Designing a nanobody against Killer suppression protein

The target is Killer suppression protein from the Terrabacteria group, possibly a single domain of it: MELTFATARLQRLFESQRELCRIHGGRCAKKLMTRLADLVAAPTLDEFRRLPGRCHELDGNRRGQLALDVEGGRRLIFSPNGSNIRRADGGLDWALVESVCVLEVVDYHD

The starting nanobody, numbered sequentially along its chain: QVQLVESGGGLVQPGRSLRLSCAASGYTGNFIVMAWYRQAPGKQRELVASILFNYFTNYADSVKGRFTISRDNGKNTVYLQMNSLKPEDTAVYYCNVLGGNYWGQGTQVTVSS

In silico complex, binder last:
Amino acid sequence: MELTFATARLQRLFESQRELCRIHGGRCAKKLMTRLADLVAAPTLDEFRRLPGRCHELDGNRRGQLALDVEGGRRLIFSPNGSNIRRADGGLDWALVESVCVLEVVDYHD
Amino acid sequence: QVQLVESGGGLVQPGRSLRLSCAASGYTGNFIVMAWYRQAPGKQRELVASILFNYFTNYADSVKGRFTISRDNGKNTVYLQMNSLKPEDTAVYYCNVLGGNYWGQGTQVTVSS
Repeated sequence: MELTFATARLQRLFESQRELCRIHGGRCAKKLMTRLADLVAAPTLDEFRRLPGRCHELDGNRRGQLALDVEGGRRLIFSPNGSNIRRADGGLDWALVESVCVLEVVDYHD
Repeated sequence: QVQLVESGGGLVQPGRSLRLSCAASGYTGNFIVMAWYRQAPGKQRELVASILFNYFTNYADSVKGRFTISRDNGKNTVYLQMNSLKPEDTAVYYCNVLGGNYWGQGTQVTVSS
């Protein structure tokens, strides 16, 4: 599916293998890129759900965002792009999500 | 409007090599992802290889160790080096960008003795 980034700064970080490794370490940087590659390869978010990383929807202040486990307590936070991706009850229909936006990498202090 | 032009396909004997190229135009930035797909007659289109930016690559199991995806640094041109070609690699090869939103017309690769 399509992959976008929320900010130019975040995109530039991922564009630089050196900087991504410097900030997150080599293992985490490789896992981050593996997660992005899995998102690209999956036709919809529903197919992606079956892959490792415990992809799930967030609530509270992050309602409408999703989390994906990466490495060492770090998570990739992203949101679905597009319109008409909701069920009649207002819930997200994962099978209709064909584009996602990377929002941030969250760190739990490792 | 984005345009994709594939080239480098042809008829080759098993065990030979081909190099596919795809030039993307009509986009003012770099694509985050560029990929090669293939479709054999009567089969679904399948991912062959992808490259995120210019450094992070992924391959289908059937082509690992034989095919190499690459792109020019800062350019919207992607390549597929196909070594040790097999009859099973016979297909139309498609260039793709932005995770499937833009497609080329395809280039035929035929591996036959």

All structures and outcomes here are computed predictions, and none has been tested in the lab.

The first candidate changes F to L at position 56, in CDR2, and predicted binding is sharply reduced. The original ring lies against the target's helical residues M33, T34 and A37, while the leucine variant cannot be placed reliably. Leucine is also hydrophobic, so the smaller, less flat side chain probably covers this patch poorly. The starting design remains the incumbent.

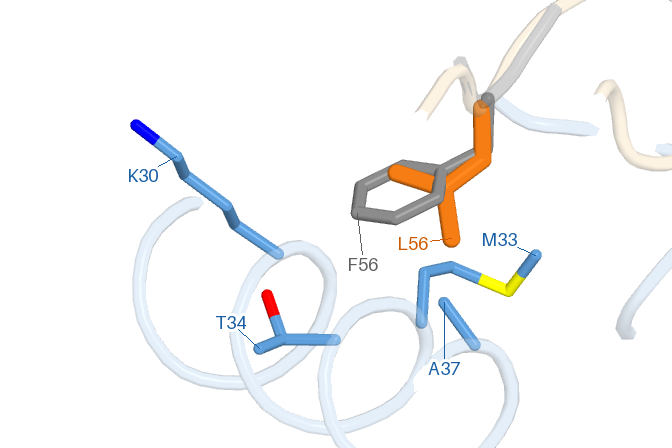
F to L at position 56, laid onto the earlier pose near target K30, M33, T34 and A37, with the old side chain gray, the new one orange and target residues blue. Each close-up shows one of several predicted models, with close polar atoms joined by dashes; the text counts only contacts that most of the models share.

Changing N to R at position 58, also in CDR2, is expected to help. Asparagine only grazes the target's A37. Arginine rests against it and forms a salt bridge with the target's D38, and that combination of reach and positive charge likely explains the gain. This candidate becomes the incumbent.

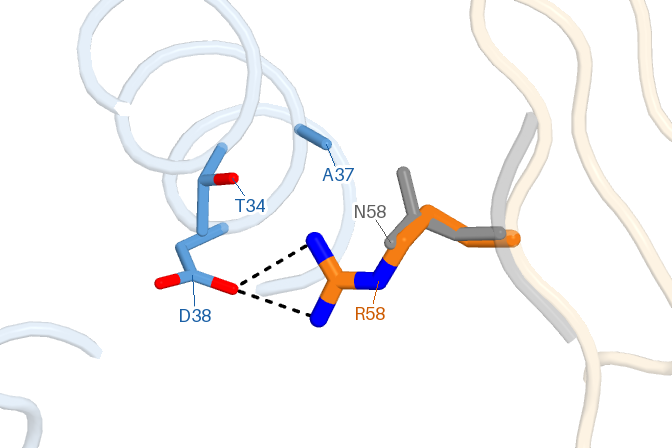
N to R at position 58, with target T34, A37 and D38.

Pairing R to N at position 58 with L to F at position 98, in CDR3, gives a predicted loss. The salt bridge disappears, and phenylalanine gives up leucine's contact with the target's V40, merely brushing its M1. Undoing the arginine could explain the result alone, so the ring's effect is uncertain. Neither substitution is kept.

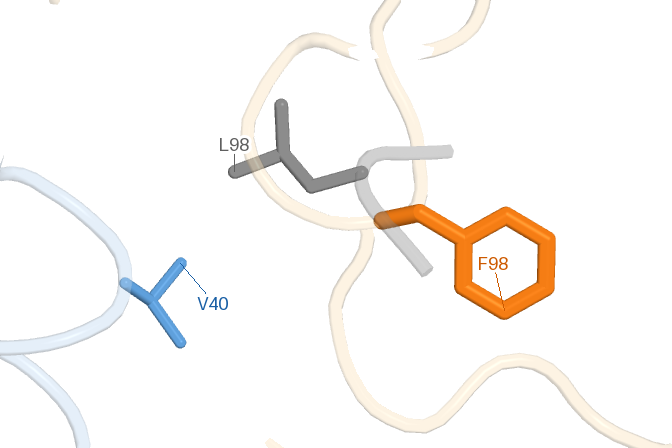
L to F at position 98, with target V40.

With Y to R at position 55, in CDR2, predicted affinity decreases steeply. Tyrosine hydrogen bonds to the backbone of the target's F14 and nestles among E15, Q17 and M33. The arginine variant has no dependable binding arrangement, suggesting that a flexible, charged chain cannot replace the ring even with a glutamate nearby. Tyrosine stays.

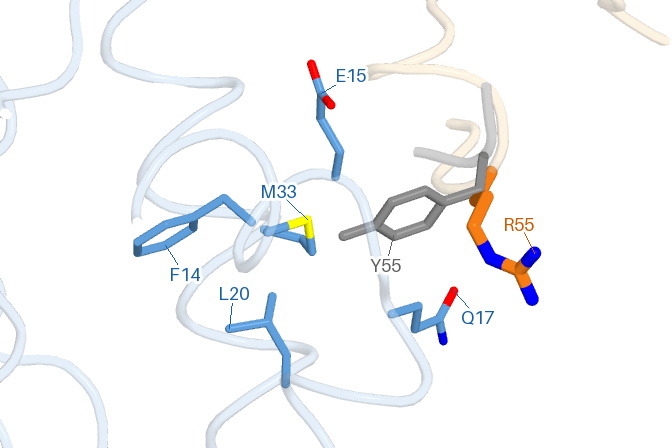
Y to R at position 55, with target F14, E15, Q17, L20 and M33.

Next come V to L at position 33, in CDR1, and L to N at position 98, and predicted binding is improved. The longer leucine reaches the target's A41 as well as V40. The binder's N98 still touches V40 and gains a backbone-to-backbone hydrogen bond with the target's M1. Elsewhere, binder Y55 picks up target S16, binder I32 and F53 leave target F5, and binder R58 leaves target A37. Either substitution could be responsible, and both enter the new incumbent.

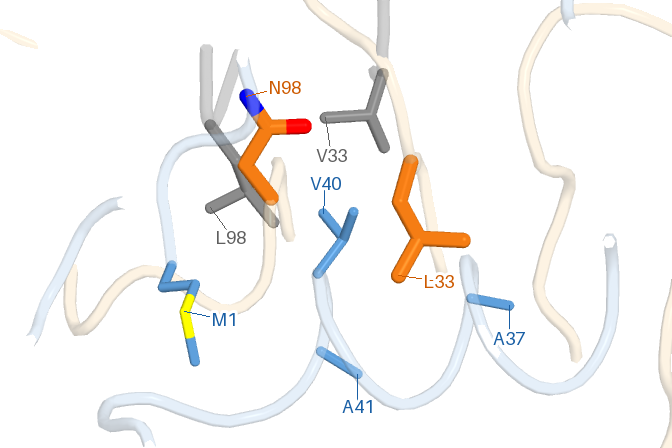
L to N at position 98 and V to L at position 33, with target M1, A37, V40 and A41.

A candidate combining Y to R at position 55 and F to I at position 56 ranks far lower. Both rings that contacted the target's M33 are gone, and the modelled placement becomes unreliable. Arginine at 55 was already a large predicted loss alone, so this says little about isoleucine. The incumbent stands.

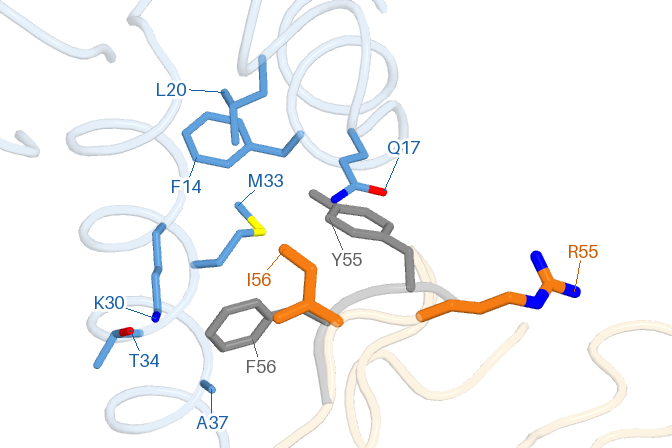
Y to R at position 55 and F to I at position 56, laid onto the earlier pose near target F14, Q17, M33 and T34.

Making Y to F at position 27, Y to N at 55, F to N at 56 and R to K at 58 is expected to hurt badly. In the incumbent, Y27 in CDR1 only skims the target's E2, while the other three hold the F14 backbone, the M33 patch and D38. The variant's position on the target is uncertain. Replacing two rings with small polar groups is a plausible cause, but the effects cannot be separated, and none of the substitutions is retained.

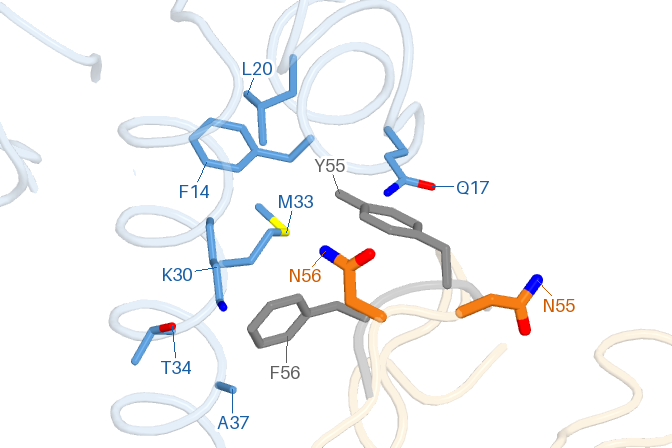
Y to N at position 55 and F to N at position 56, laid onto the earlier pose near target F14, Q17, M33 and T34.

G to L at position 99, in CDR3, brings a large predicted loss. Glycine sits at the fringe of the target's V40 and A41, and leucine finds no lasting contact. Binder L33 loses target A41, although binder F53 regains target F5, and binder F56 and R58 regain target A37. These shifts hardly explain so large a drop; the loop may need glycine's small size or backbone freedom. Glycine stays.

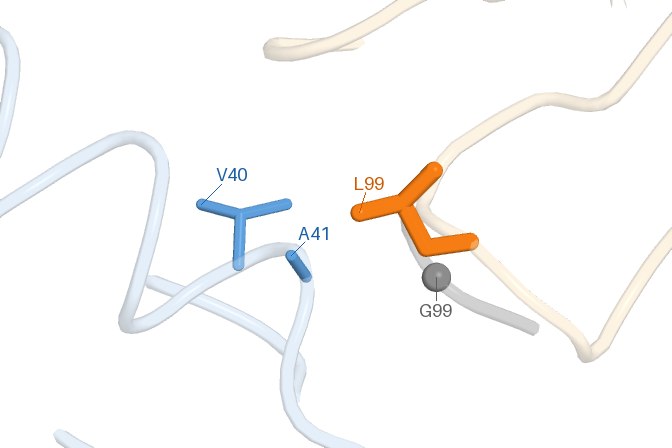
G to L at position 99, with target V40 and A41.

When the substitution is R to H at position 58, predicted binding is reduced. Histidine is shorter and mostly uncharged at neutral pH, and it loses the salt bridge to the target's D38 without a stable replacement. The incumbent keeps its arginine.

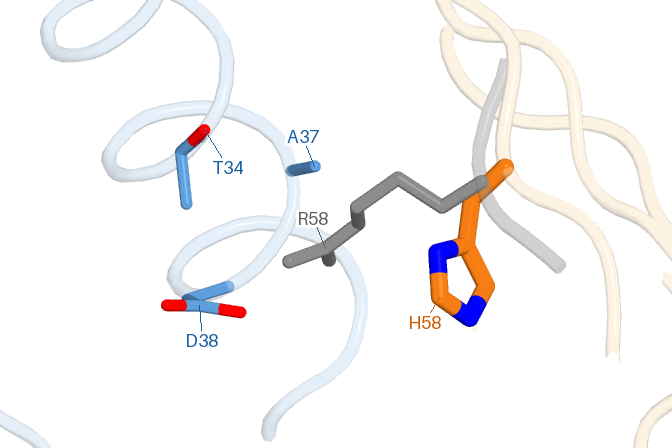
R to H at position 58, with target T34, A37 and D38.

Predicted affinity falls a long way with R to N at position 58 plus N to Y at position 98. The D38 salt bridge goes, and tyrosine keeps the contact with the target's V40 but loses the hydrogen bond to M1. That bond uses backbone atoms, so the bulky ring may be shifting the loop. Binder F53 regains target F5, evidently too little to compensate, and the pair is dropped.

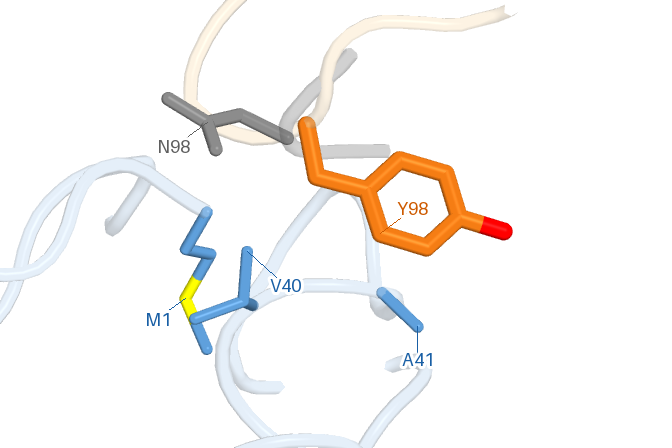
N to Y at position 98, with target M1, V40 and A41.

The candidate with Y to S at position 55 ranks much lower. Serine has a hydroxyl too, but it loses the bond to the target's F14 backbone and makes only glancing contact with E15, Q17 and M33. Nearby, binder F53 also loses target M33. The ring seems necessary both to fill the site and to bring a donor within reach, so the incumbent is unchanged.

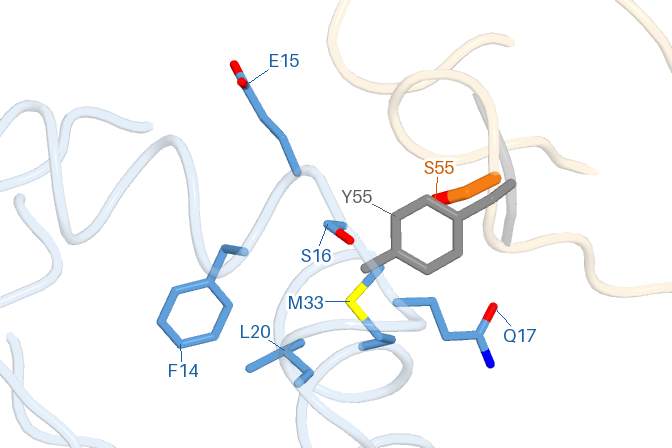
Y to S at position 55, with target F14, E15, S16, Q17, L20 and M33.

Together, N to R at position 30, I to S at 32, Y to W at 55 and G to T at 100 produce a predicted gain. In CDR1, position 30 trades a faint touch on the target's Q11 for a salt bridge with E15, while serine at 32 loosens the contact with the target's L3. Tryptophan, another ring with a hydrogen bond donor, keeps the bond to F14 and reaches the target's L20 while leaving S16. Position 100, in CDR3, has no consistent contact before or after, and binder F53 returns to target F5. The salt bridge and larger ring are plausible contributors, though neither is tested alone. All four pass into the new incumbent.

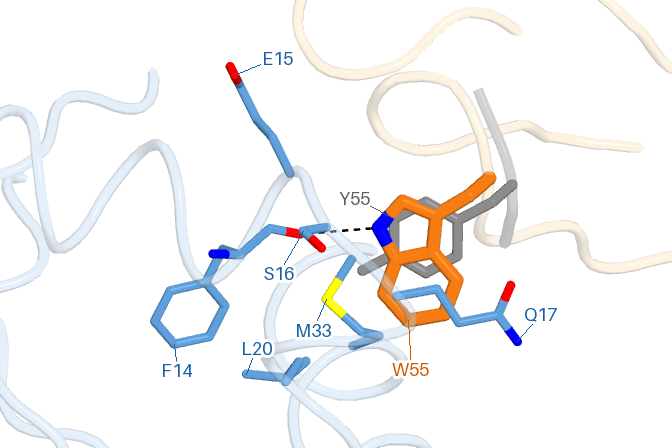
Y to W at position 55, with target F14, E15, S16, Q17, L20 and M33.

R to Y at position 58 with N to M at position 98 is expected to hurt. Neutral tyrosine cannot preserve the D38 salt bridge, and methionine loses the bond to the target's M1 and scarcely reaches V40. A hydrogen bond between binder Y27 and target E2 also disappears. The blame cannot be divided, and neither substitution is carried forward.

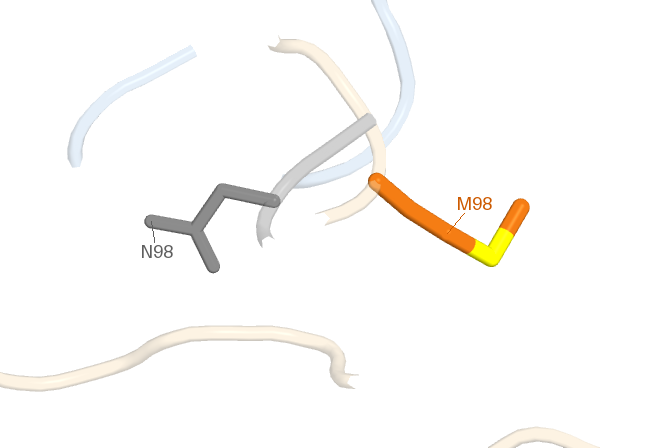
N to M at position 98, with the old binder laid onto the new pose and no target residue close enough to draw.

Combining F to G at position 53, W to F at 55, R to N at 58 and G to R at 99 greatly reduces predicted binding. Glycine vacates the space that F53, in CDR2, filled among the target's L3, F5, F14, E15 and M33, and binder F31 takes over part of it. Phenylalanine at 55 has no side-chain donor and loses the F14 bond. Arginine at 99 meets the target's A41, but the D38 salt bridge and the M1 bond are gone. No single cause can be singled out, and the incumbent holds.

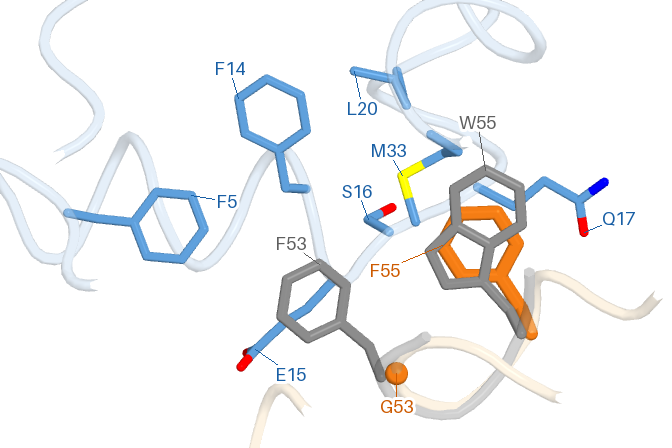
W to F at position 55 and F to G at position 53, with target F5, F14, E15, Q17, L20 and M33.

With N to G at position 101, in CDR3, predicted binding is essentially unchanged. This asparagine bonded to the target's E2 in the starting design but has no persistent contact in the incumbent, and glycine makes none either. There is apparently little to lose, and asparagine is kept.

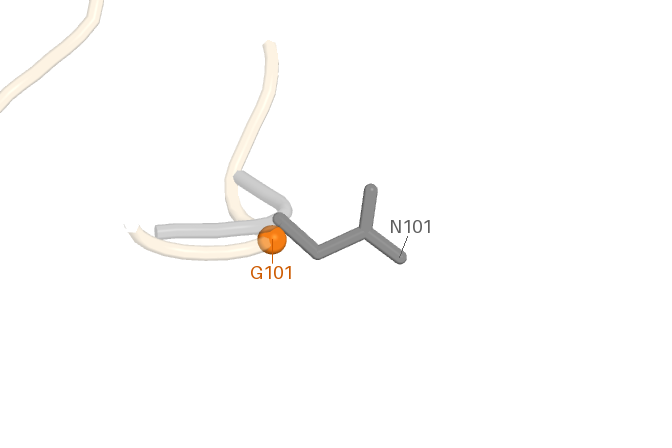
N to G at position 101, with no target residue close enough to draw.

Trying F to L at position 56 on the current incumbent, predicted affinity decreases. Phenylalanine spans the target's K30, M33 and T34, whereas leucine reaches only M33, and binder W55 also loses target E15. The drop is milder than in the starting design, but again suggests that this patch prefers a broad ring. Phenylalanine stays.

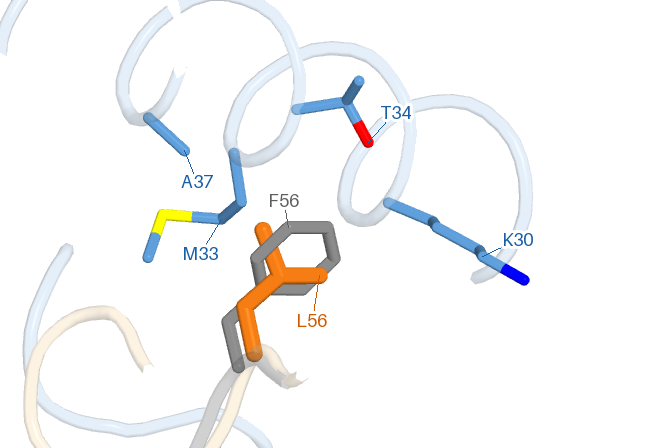
F to L at position 56, with target K30, M33, T34 and A37.

The best design overall carries R30, S32, L33, W55, R58, N98 and T100 as its substitutions. It ranks far higher than the start, and its predicted interface is confident.

Its sequence is: QVQLVESGGGLVQPGRSLRLSCAASGYTGRFSLMAWYRQAPGKQRELVASILFNWFTRYADSVKGRFTISRDNGKNTVYLQMNSLKPEDTAVYYCNVNGTNYWGQGTQVTVSS

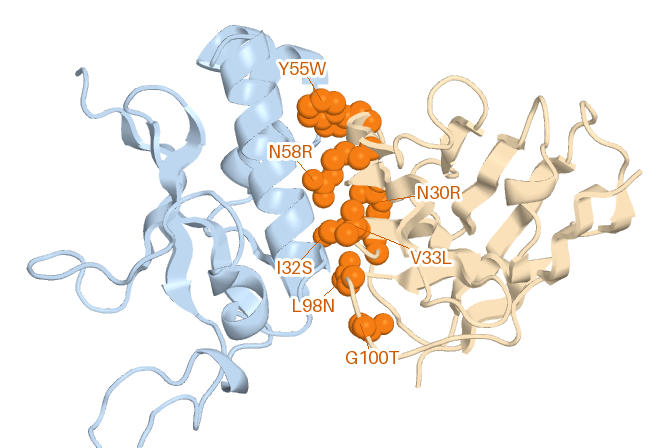
The final complex, with the target pale blue, the binder pale orange and side chains that differ from the start as orange spheres.

For this target, the predictions favor a hydrophobic CDR2 gathered around the target's M33. Binder position 55 wants a large ring that can donate a hydrogen bond to the F14 backbone, either tyrosine or tryptophan, and position 56 prefers phenylalanine to leucine. Binder L52 and F53 complete the cluster, although neither was varied alone. At its edge, arginine at 58 is favored for pairing with the target's D38.

With less certainty, since they arrived alongside other substitutions, the predictions also favor arginine at 30 facing the target's E15, leucine at 33 over V40 and A41, and asparagine at 98, whose backbone meets M1. Binder Y27 adds a hydrogen bond to target E2, while position 101 appears tolerant. The changes to avoid are removing the rings at 55 and 56, giving up the charge at 58, and putting a bulky residue such as leucine in place of glycine at 99.